Scientist: The target is a DUF695 domain-containing protein, with this sequence: MGLLDAIFGRTKQVQPNLDALFALPTAALTLEATAQLPPTGVGAVCFRQVEGGPFARLKAEVTTLLGGAEPEEVHDDYGYTWLVVKRQPSQMSELCTDLHAVNSTLEEAGFGPSLLCTTIGLRADDGRRCALVYLYKRGTFYPFAPVDVQRQDRDNALELQVRALVGGDLPIEPDVSRWFPVWGAPGV

The starting design is an 89-residue minibinder: SEEEKLQKAGEEALKIYRKYKNTDDIKGLKKEIKKALKKYDGSLEFMDEVYKLFYRLLFEGGNLPKEDIKDAFELAKVLQKLVEEEKNQ

In silico complex, binder last:
Amino acid sequence: MGLLDAIFGRTKQVQPNLDALFALPTAALTLEATAQLPPTGVGAVCFRQVEGGPFARLKAEVTTLLGGAEPEEVHDDYGYTWLVVKRQPSQMSELCTDLHAVNSTLEEAGFGPSLLCTTIGLRADDGRRCALVYLYKRGTFYPFAPVDVQRQDRDNALELQVRALVGGDLPIEPDVSRWFPVWGAPGV
Amino acid sequence: SEEEKLQKAGEEALKIYRKYKNTDDIKGLKKEIKKALKKYDGSLEFMDEVYKLFYRLLFEGGNLPKEDIKDAFELAKVLQKLVEEEKNQ
Repeated sequence: MGLLDAIFGRTKQVQPNLDALFALPTAALTLEATAQLPPTGVGAVCFRQVEGGPFARLKAEVTTLLGGAEPEEVHDDYGYTWLVVKRQPSQMSELCTDLHAVNSTLEEAGFGPSLLCTTIGLRADDGRRCALVYLYKRGTFYPFAPVDVQRQDRDNALELQVRALVGGDLPIEPDVSRWFPVWGAPGV
Repeated sequence: SEEEKLQKAGEEALKIYRKYKNTDDIKGLKKEIKKALKKYDGSLEFMDEVYKLFYRLLFEGGNLPKEDIKDAFELAKVLQKLVEEEKNQ
């Protein structure tokens, strides 16, 4: 039986705990205080877009829920769509509320099987970058610390440090082989 | 269909990877994968689509078995390098 049936057959539906996103503001405070890795205020929701008119109506609905602030739509080189939401770095609770609303709206509109992850970005003055990635289908978080997107270089040492620092705040994905490198993630 | 072609090419690439994964023969692996993909479509775009297929599997795979995820991850790295090499001639 082919492994690729997971892509070309039906994707197994998972019901995520989207309320887990509300643990992110605390994790961001921890990283800022302990690793000098403050949040950028940028978050994003990743999904595989099905072409057609229904997405335009969905984006309008999301814009309404965000108080008229239209989320930026970014298409990466890997075929995924990102809805980008921005707040001030001091407004991480508000950012995560926005991200929760985007995920919930997509799920209610029938895009739940297409939802892949939600991210927030963190960036230090010294150039270190990291995302905290919520894996929709696993219900877990993992750190992703890109160094060079074009060369696909990532900082595994920083990722392990971040796990150690926020593992008490977030349900961290225990299987490191599932720490998927989200090279297309905006705002990281 | 184009979808069937892509799926068959990806399945063959995975089979080849699994044949080589416990060997040190990286050059043989790359050569055999490249040859296999050309049977379906010789374009760089198609090779990149096969790479992106395994990228998507890693991301969308949900609760797939750990061994399968590891195989897909390593194959994706090989495919990415093949695409990069082909772009640079």

What does the site look like?

Colleague: A helix near the target's N-terminus offers hydrophobic L3, L4, I7 and F8. Strands contribute C46, Y80, L116, C117 and L135. Loops supply aromatic residues such as Y78 and F180, along with charged ones, including R48, K137, R138, R151, D175 and R178. Every structure and every effect on binding here is computed, not measured.

Scientist: Tell me what G10Y does to the starting design's affinity for the target.

Colleague: It is predicted to lower it. The substitution puts a large aromatic side chain in place of glycine in the binder's first helix. Neither the starting design nor this one can be placed reliably on the target, so no contact explains the loss.

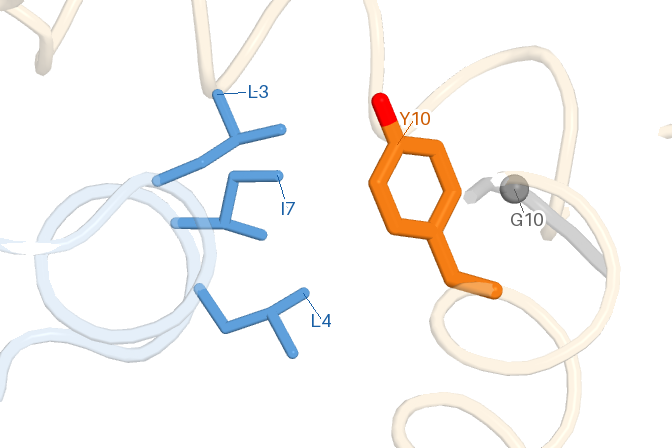
G10Y with target L3, L4 and I7, showing the old side chain in gray, the new one in orange and target residues in blue. In every panel, a dashed line is a polar contact in that particular model; the text goes by what most predictions agree on, which may be fewer bonds.

Scientist: Is E60Y likely to make the binder stickier toward the target?

Colleague: No, the prediction is less sticky. Binder position 60, in the third helix, trades a negative charge for a phenol ring. The binding geometry is uncertain with either residue, and the start remains the best design so far.

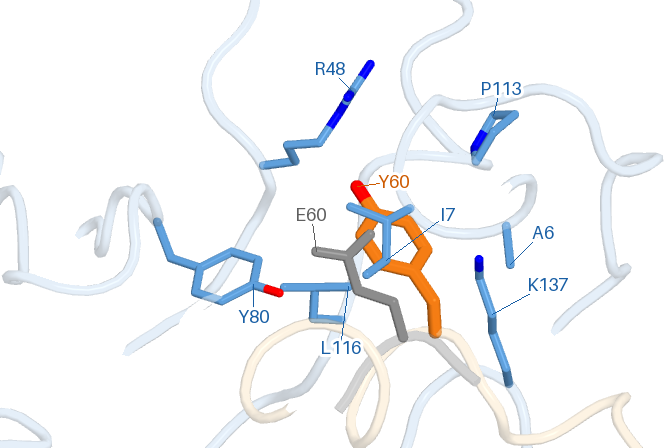
E60Y with target residues including I7, R48, Y80, L116 and K137.

Scientist: How would you classify the effect of K52Q on affinity: enhancing, neutral or detrimental?

Colleague: Detrimental, as modelled. Glutamine keeps this position in the binder's third helix polar but removes its positive charge. Without a dependable arrangement of the two chains, I cannot tie that to a target residue.

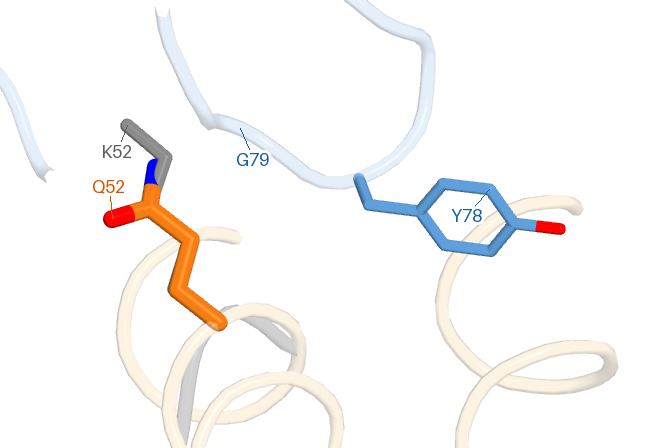
K52Q with target Y78 and G79, the old binder laid onto the new pose.

Scientist: What does N63D do to affinity?

Colleague: It leaves predicted affinity about the same. An amide in a binder loop becomes a carboxylate of similar size. How the binder sits is still unresolved, and the substitution is not kept.

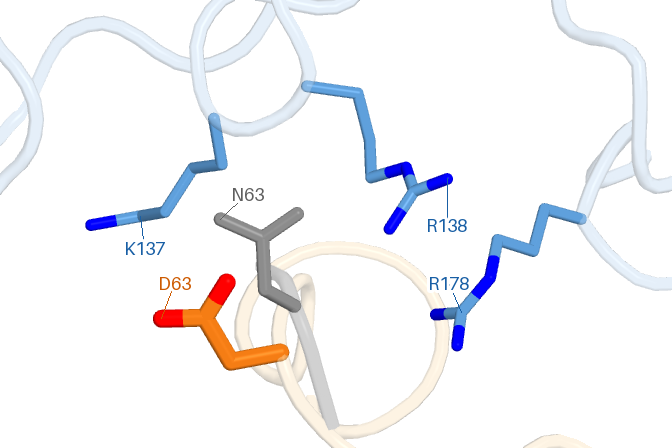
N63D with target K137, R138 and R178.

Scientist: Is K66R likely to make the binder stickier?

Colleague: No, binding is expected to stay much the same. The swap preserves a long, positively charged side chain in the binder's fourth helix, which may be why it matters little, though neither version has a trustworthy placement. Lysine stays.

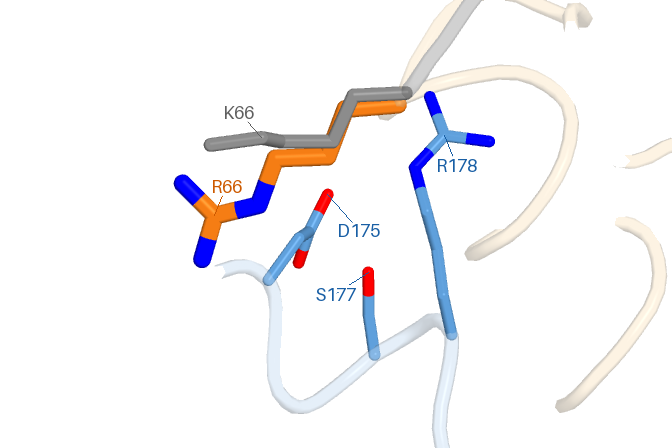
K66R with target D175, S177 and R178.

Scientist: Classify R56D for me: enhancing, neutral or detrimental?

Colleague: Detrimental in the prediction. It reverses a charge and shortens a side chain in the binder's third helix. Aspartate generally suits helices less well than arginine, which could contribute, but there are no reliable contacts to compare.

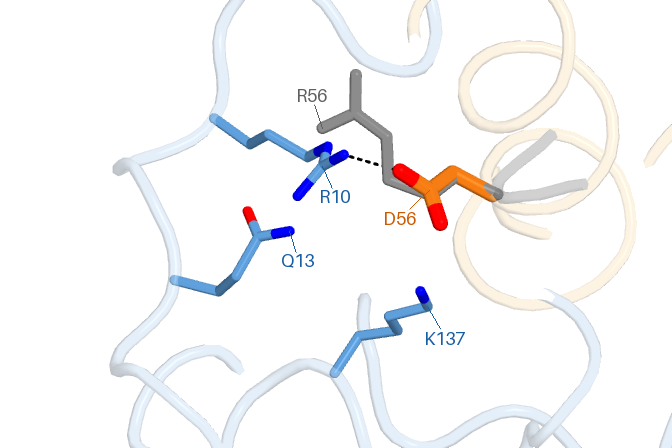
R56D with target R10, Q13 and K137, the old binder superimposed on the new pose.

Scientist: Tell me what E60F does to affinity.

Colleague: It lowers the computed affinity. Like tyrosine, phenylalanine replaces the binder's carboxylate with a ring, this time with no hydroxyl. The complex remains too uncertain to show what that costs at the interface.

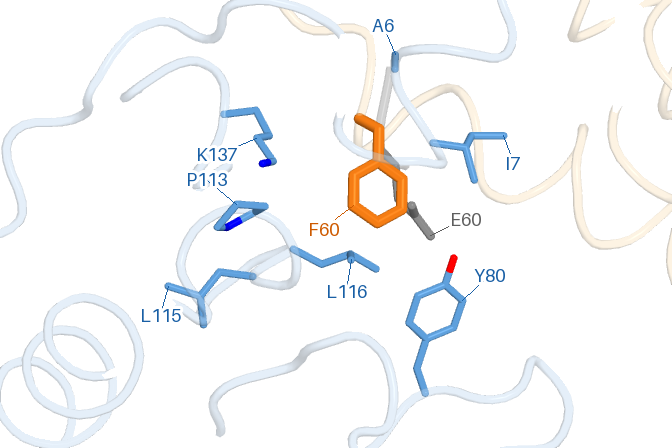
E60F with target residues including I7, Y80, L116 and K137.

Scientist: Would E60D make the binder stickier?

Colleague: No, it is predicted to be less sticky. Aspartate keeps the charge but is one carbon shorter. Alongside the aromatic substitutions, that suggests binder position 60 needs both charge and reach, although this design has no settled pose to confirm it.

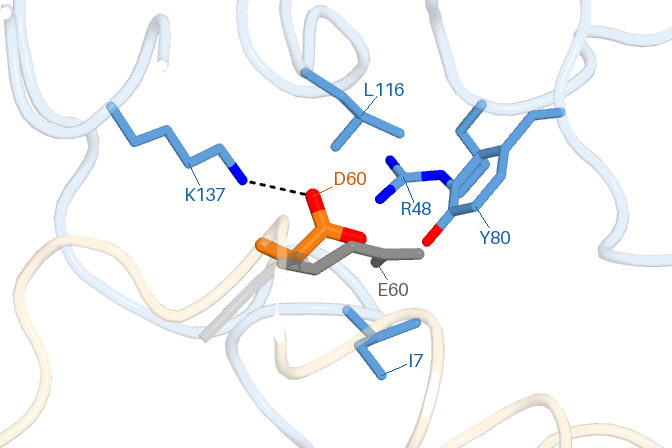
E60D with target I7, R48, Y80, L116 and K137.

Scientist: Is L58A enhancing, neutral or detrimental?

Colleague: Roughly neutral, as computed. The alanine, in the binder's third helix, rests against target F180, whereas the starting leucine has no reliable placement. A small side chain can apparently make this contact, but it brings no clear advantage, so leucine stays.

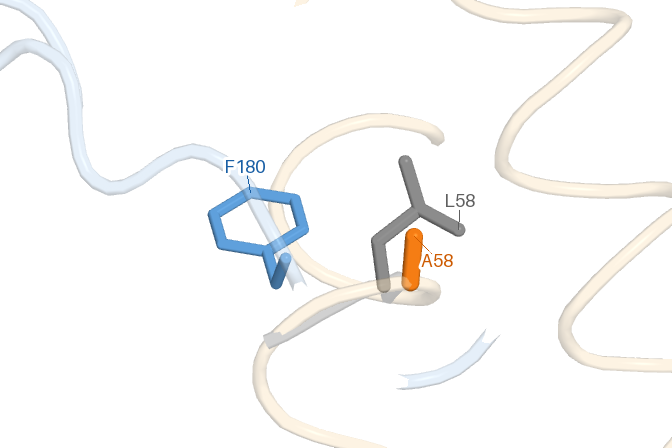
L58A with target F180.

Scientist: What does E3G do to affinity for the target?

Colleague: It leaves modelled affinity essentially unchanged. The glycine, near the beginning of the binder's first helix, only grazes target F8, and the starting glutamate's contacts are unknown. The start is still the best design so far.

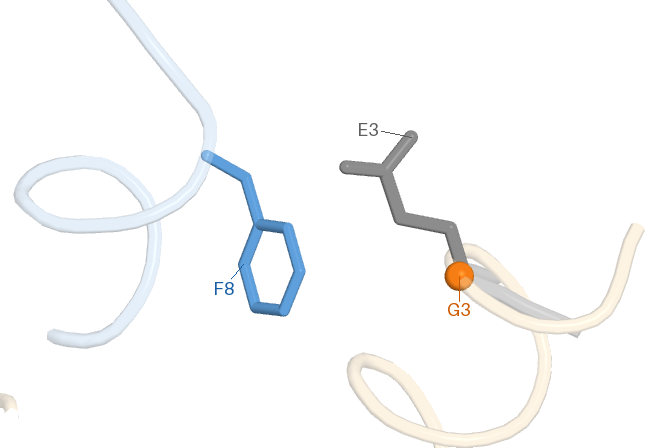
E3G with target F8.

Scientist: Is Q80F likely to make the binder stickier?

Colleague: Yes, it is predicted to be far stickier. With glutamine at this position in its fourth helix, the binder has no well-defined pose. With phenylalanine it has one, and the ring lies against target R151 and Q152. Both have carbon stretches beneath their polar tips, so a broad, flat side chain plausibly finds an anchor there. This becomes the best design so far.

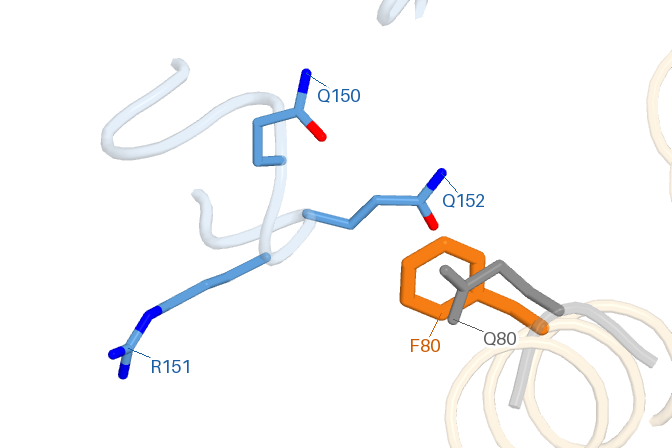
Q80F with target Q150, R151 and Q152.

Scientist: With Q80F in place, classify G62I: enhancing, neutral or detrimental?

Colleague: Strongly enhancing, by prediction. The glycine in this binder loop offers only a backbone hydrogen bond to target R178. Isoleucine keeps that bond and nestles against target L135, R138 and R178, while binder N63 gains a hydrogen bond to the backbone of target K137. The branched side chain probably fills space that glycine leaves empty, and may steady the loop. Q80F/G62I is now the best design so far.

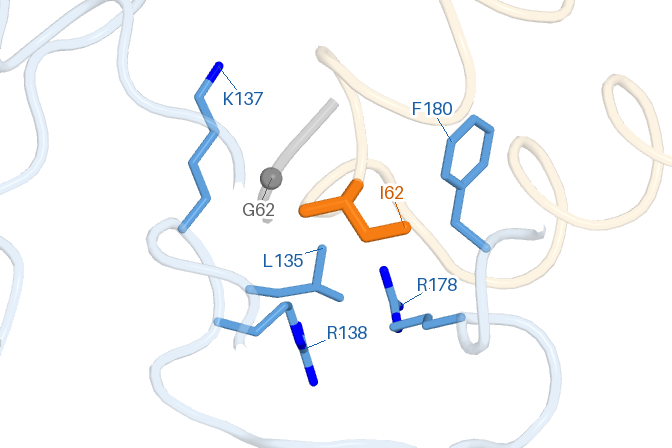
G62I with target L135, K137, R138, R178 and F180.

Scientist: Tell me what L58F does to that design's affinity.

Colleague: It lowers predicted affinity sharply. Binder L58 sits against target F180, and phenylalanine reaches P181 as well. However, binder E60 and N63 lose their hydrogen bonds to target K137, N63 loses another to target R138, and binder R56 comes close to the similarly charged target R48. Since alanine is tolerated in the starting design, the likely problem is excess bulk shifting the neighbouring interface. Leucine is retained.

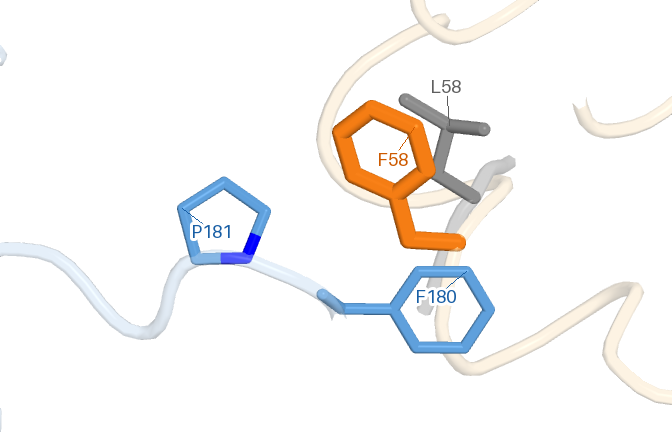
L58F with target F180 and P181.

Scientist: Is E60F likely to make the Q80F/G62I binder stickier?

Colleague: No, it is expected to be far less sticky. In the best design so far, binder E60 forms a salt bridge with target R48, a hydrogen bond to target Y80 and a backbone hydrogen bond to target K137. It also lies against the target's I7, Y80 and L116. With phenylalanine, the binder can no longer be placed with confidence. A ring cannot replace the carboxylate's polar bonds, and aspartate may be too short to make them well, which would fit every substitution at this position. Glutamate stays.

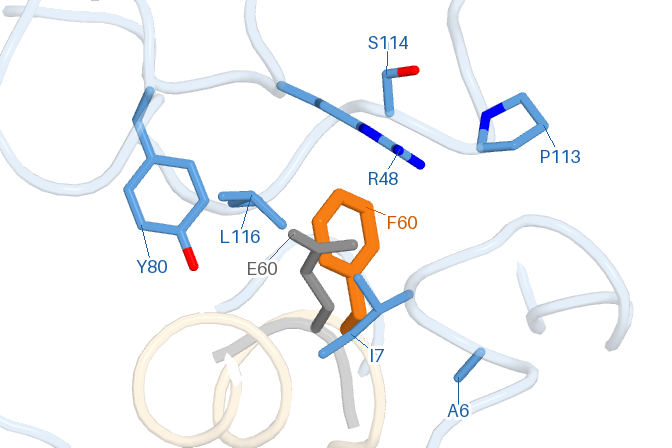
E60F with target residues including I7, R48, Y80 and L116.

Scientist: How does F73N classify: enhancing, neutral or detrimental?

Colleague: Enhancing, as modelled. Phenylalanine in the binder's fourth helix leans on target P181, whereas asparagine forms a hydrogen bond to the backbone of target S177. The gain comes even though binder Y55 loses its hydrogen bond to the backbone of target W183. A small amide may suit the available backbone of this target loop better than a bulky ring does. Q80F/G62I/F73N becomes the best design so far.

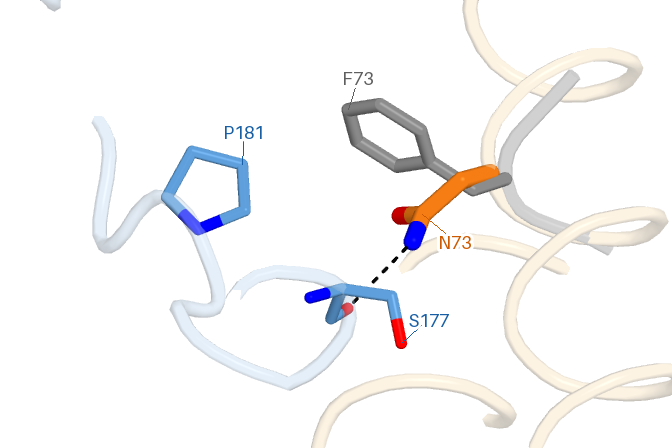
F73N with target S177 and P181.

Scientist: Tell me what K66D does to affinity.

Colleague: It is computed to lower it. Binder K66 lies against target D175 and forms a salt bridge with it. Aspartate finds a different salt bridge, to target R178, but puts its negative charge near D175. Binder I62 also loses its packing against target L135 and R178, and binder E60 loses its backbone hydrogen bond to target K137. The repulsion and these losses seem to outweigh the new pairing, and lysine is kept.

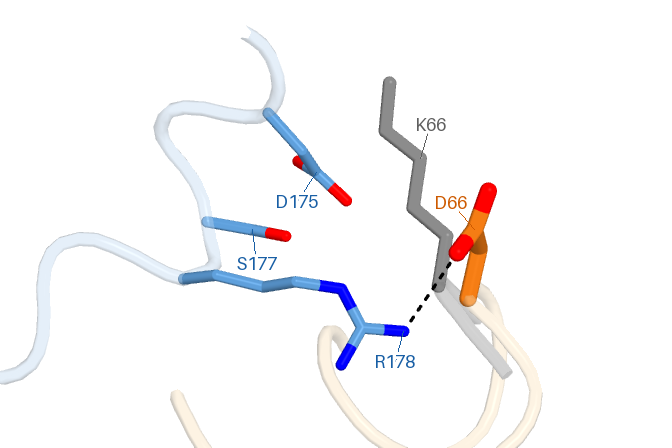
K66D with target D175, S177 and R178.

Scientist: Is K66N likely to make the binder stickier?

Colleague: No, the prediction is less sticky. Asparagine makes hydrogen bonds to target D175 and R178 in place of lysine's salt bridge. Elsewhere, binder L57 loses contact with target L4, binder I62 stops packing against R178, and binder N63 loses its hydrogen bond to the backbone of target K137. Asparagine is uncharged, so repulsion cannot explain both setbacks. A long, positive side chain is probably what matters, consistent with arginine making little difference in the starting design.

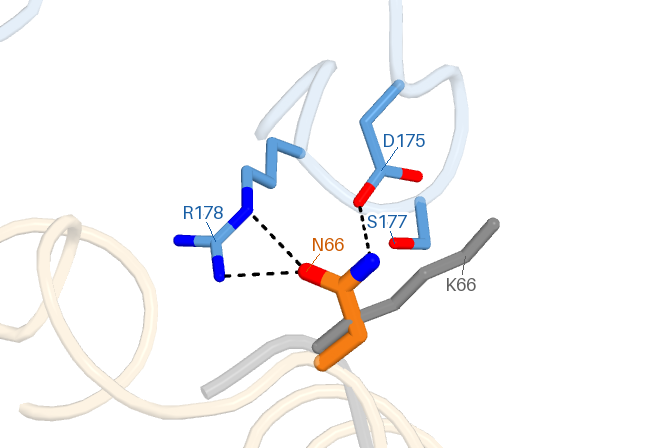
K66N with target D175, S177 and R178.

Scientist: Which design is best overall?

Colleague: Q80F/G62I/F73N, which has a confidently modelled interface and is predicted to bind far better than the start. Its sequence is: SEEEKLQKAGEEALKIYRKYKNTDDIKGLKKEIKKALKKYDGSLEFMDEVYKLFYRLLFEGINLPKEDIKDANELAKVLFKLVEEEKNQ

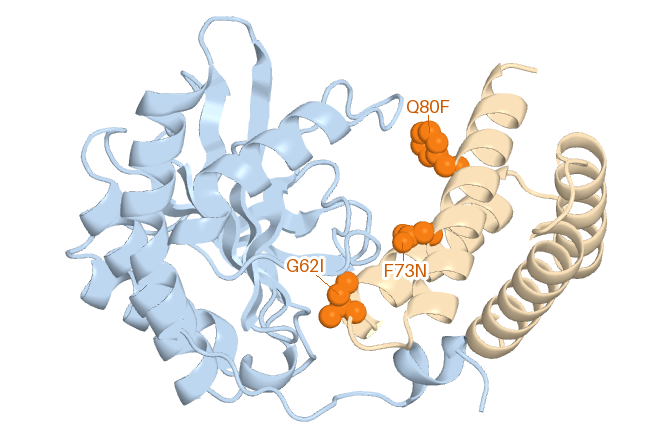
The whole final complex, with the target in pale blue, the binder in pale orange and the side chains that differ from the start as orange spheres.

Scientist: What does this target want from a binder?

Colleague: The predictions favor broad hydrophobic contact with well-placed polar partners. In the binder's third helix, Y55 and F59 both meet target Y80 and F180, while L53 and L57 cover the target's N-terminal helix with help from the binder's first helix. Those roles come from the modelled structure alone, since no substitution tests them.

The largest predicted gains come from an aromatic ring at binder position 80, against target R151 and Q152, and a branched hydrophobic residue at 62, against target L135, R138 and R178. The predictions also favor glutamate at 60 for target R48 and Y80, a long positive side chain at 66 for target D175, and a small amide at 73 for the backbone of target S177.

They argue against a bulky ring at binder position 58, a ring or shorter acid at 60, and losing the positive charge at 66. At 58 and 66, new local contacts come with weaker predicted binding, so check each added contact for what it disturbs around binder E60, I62 and N63.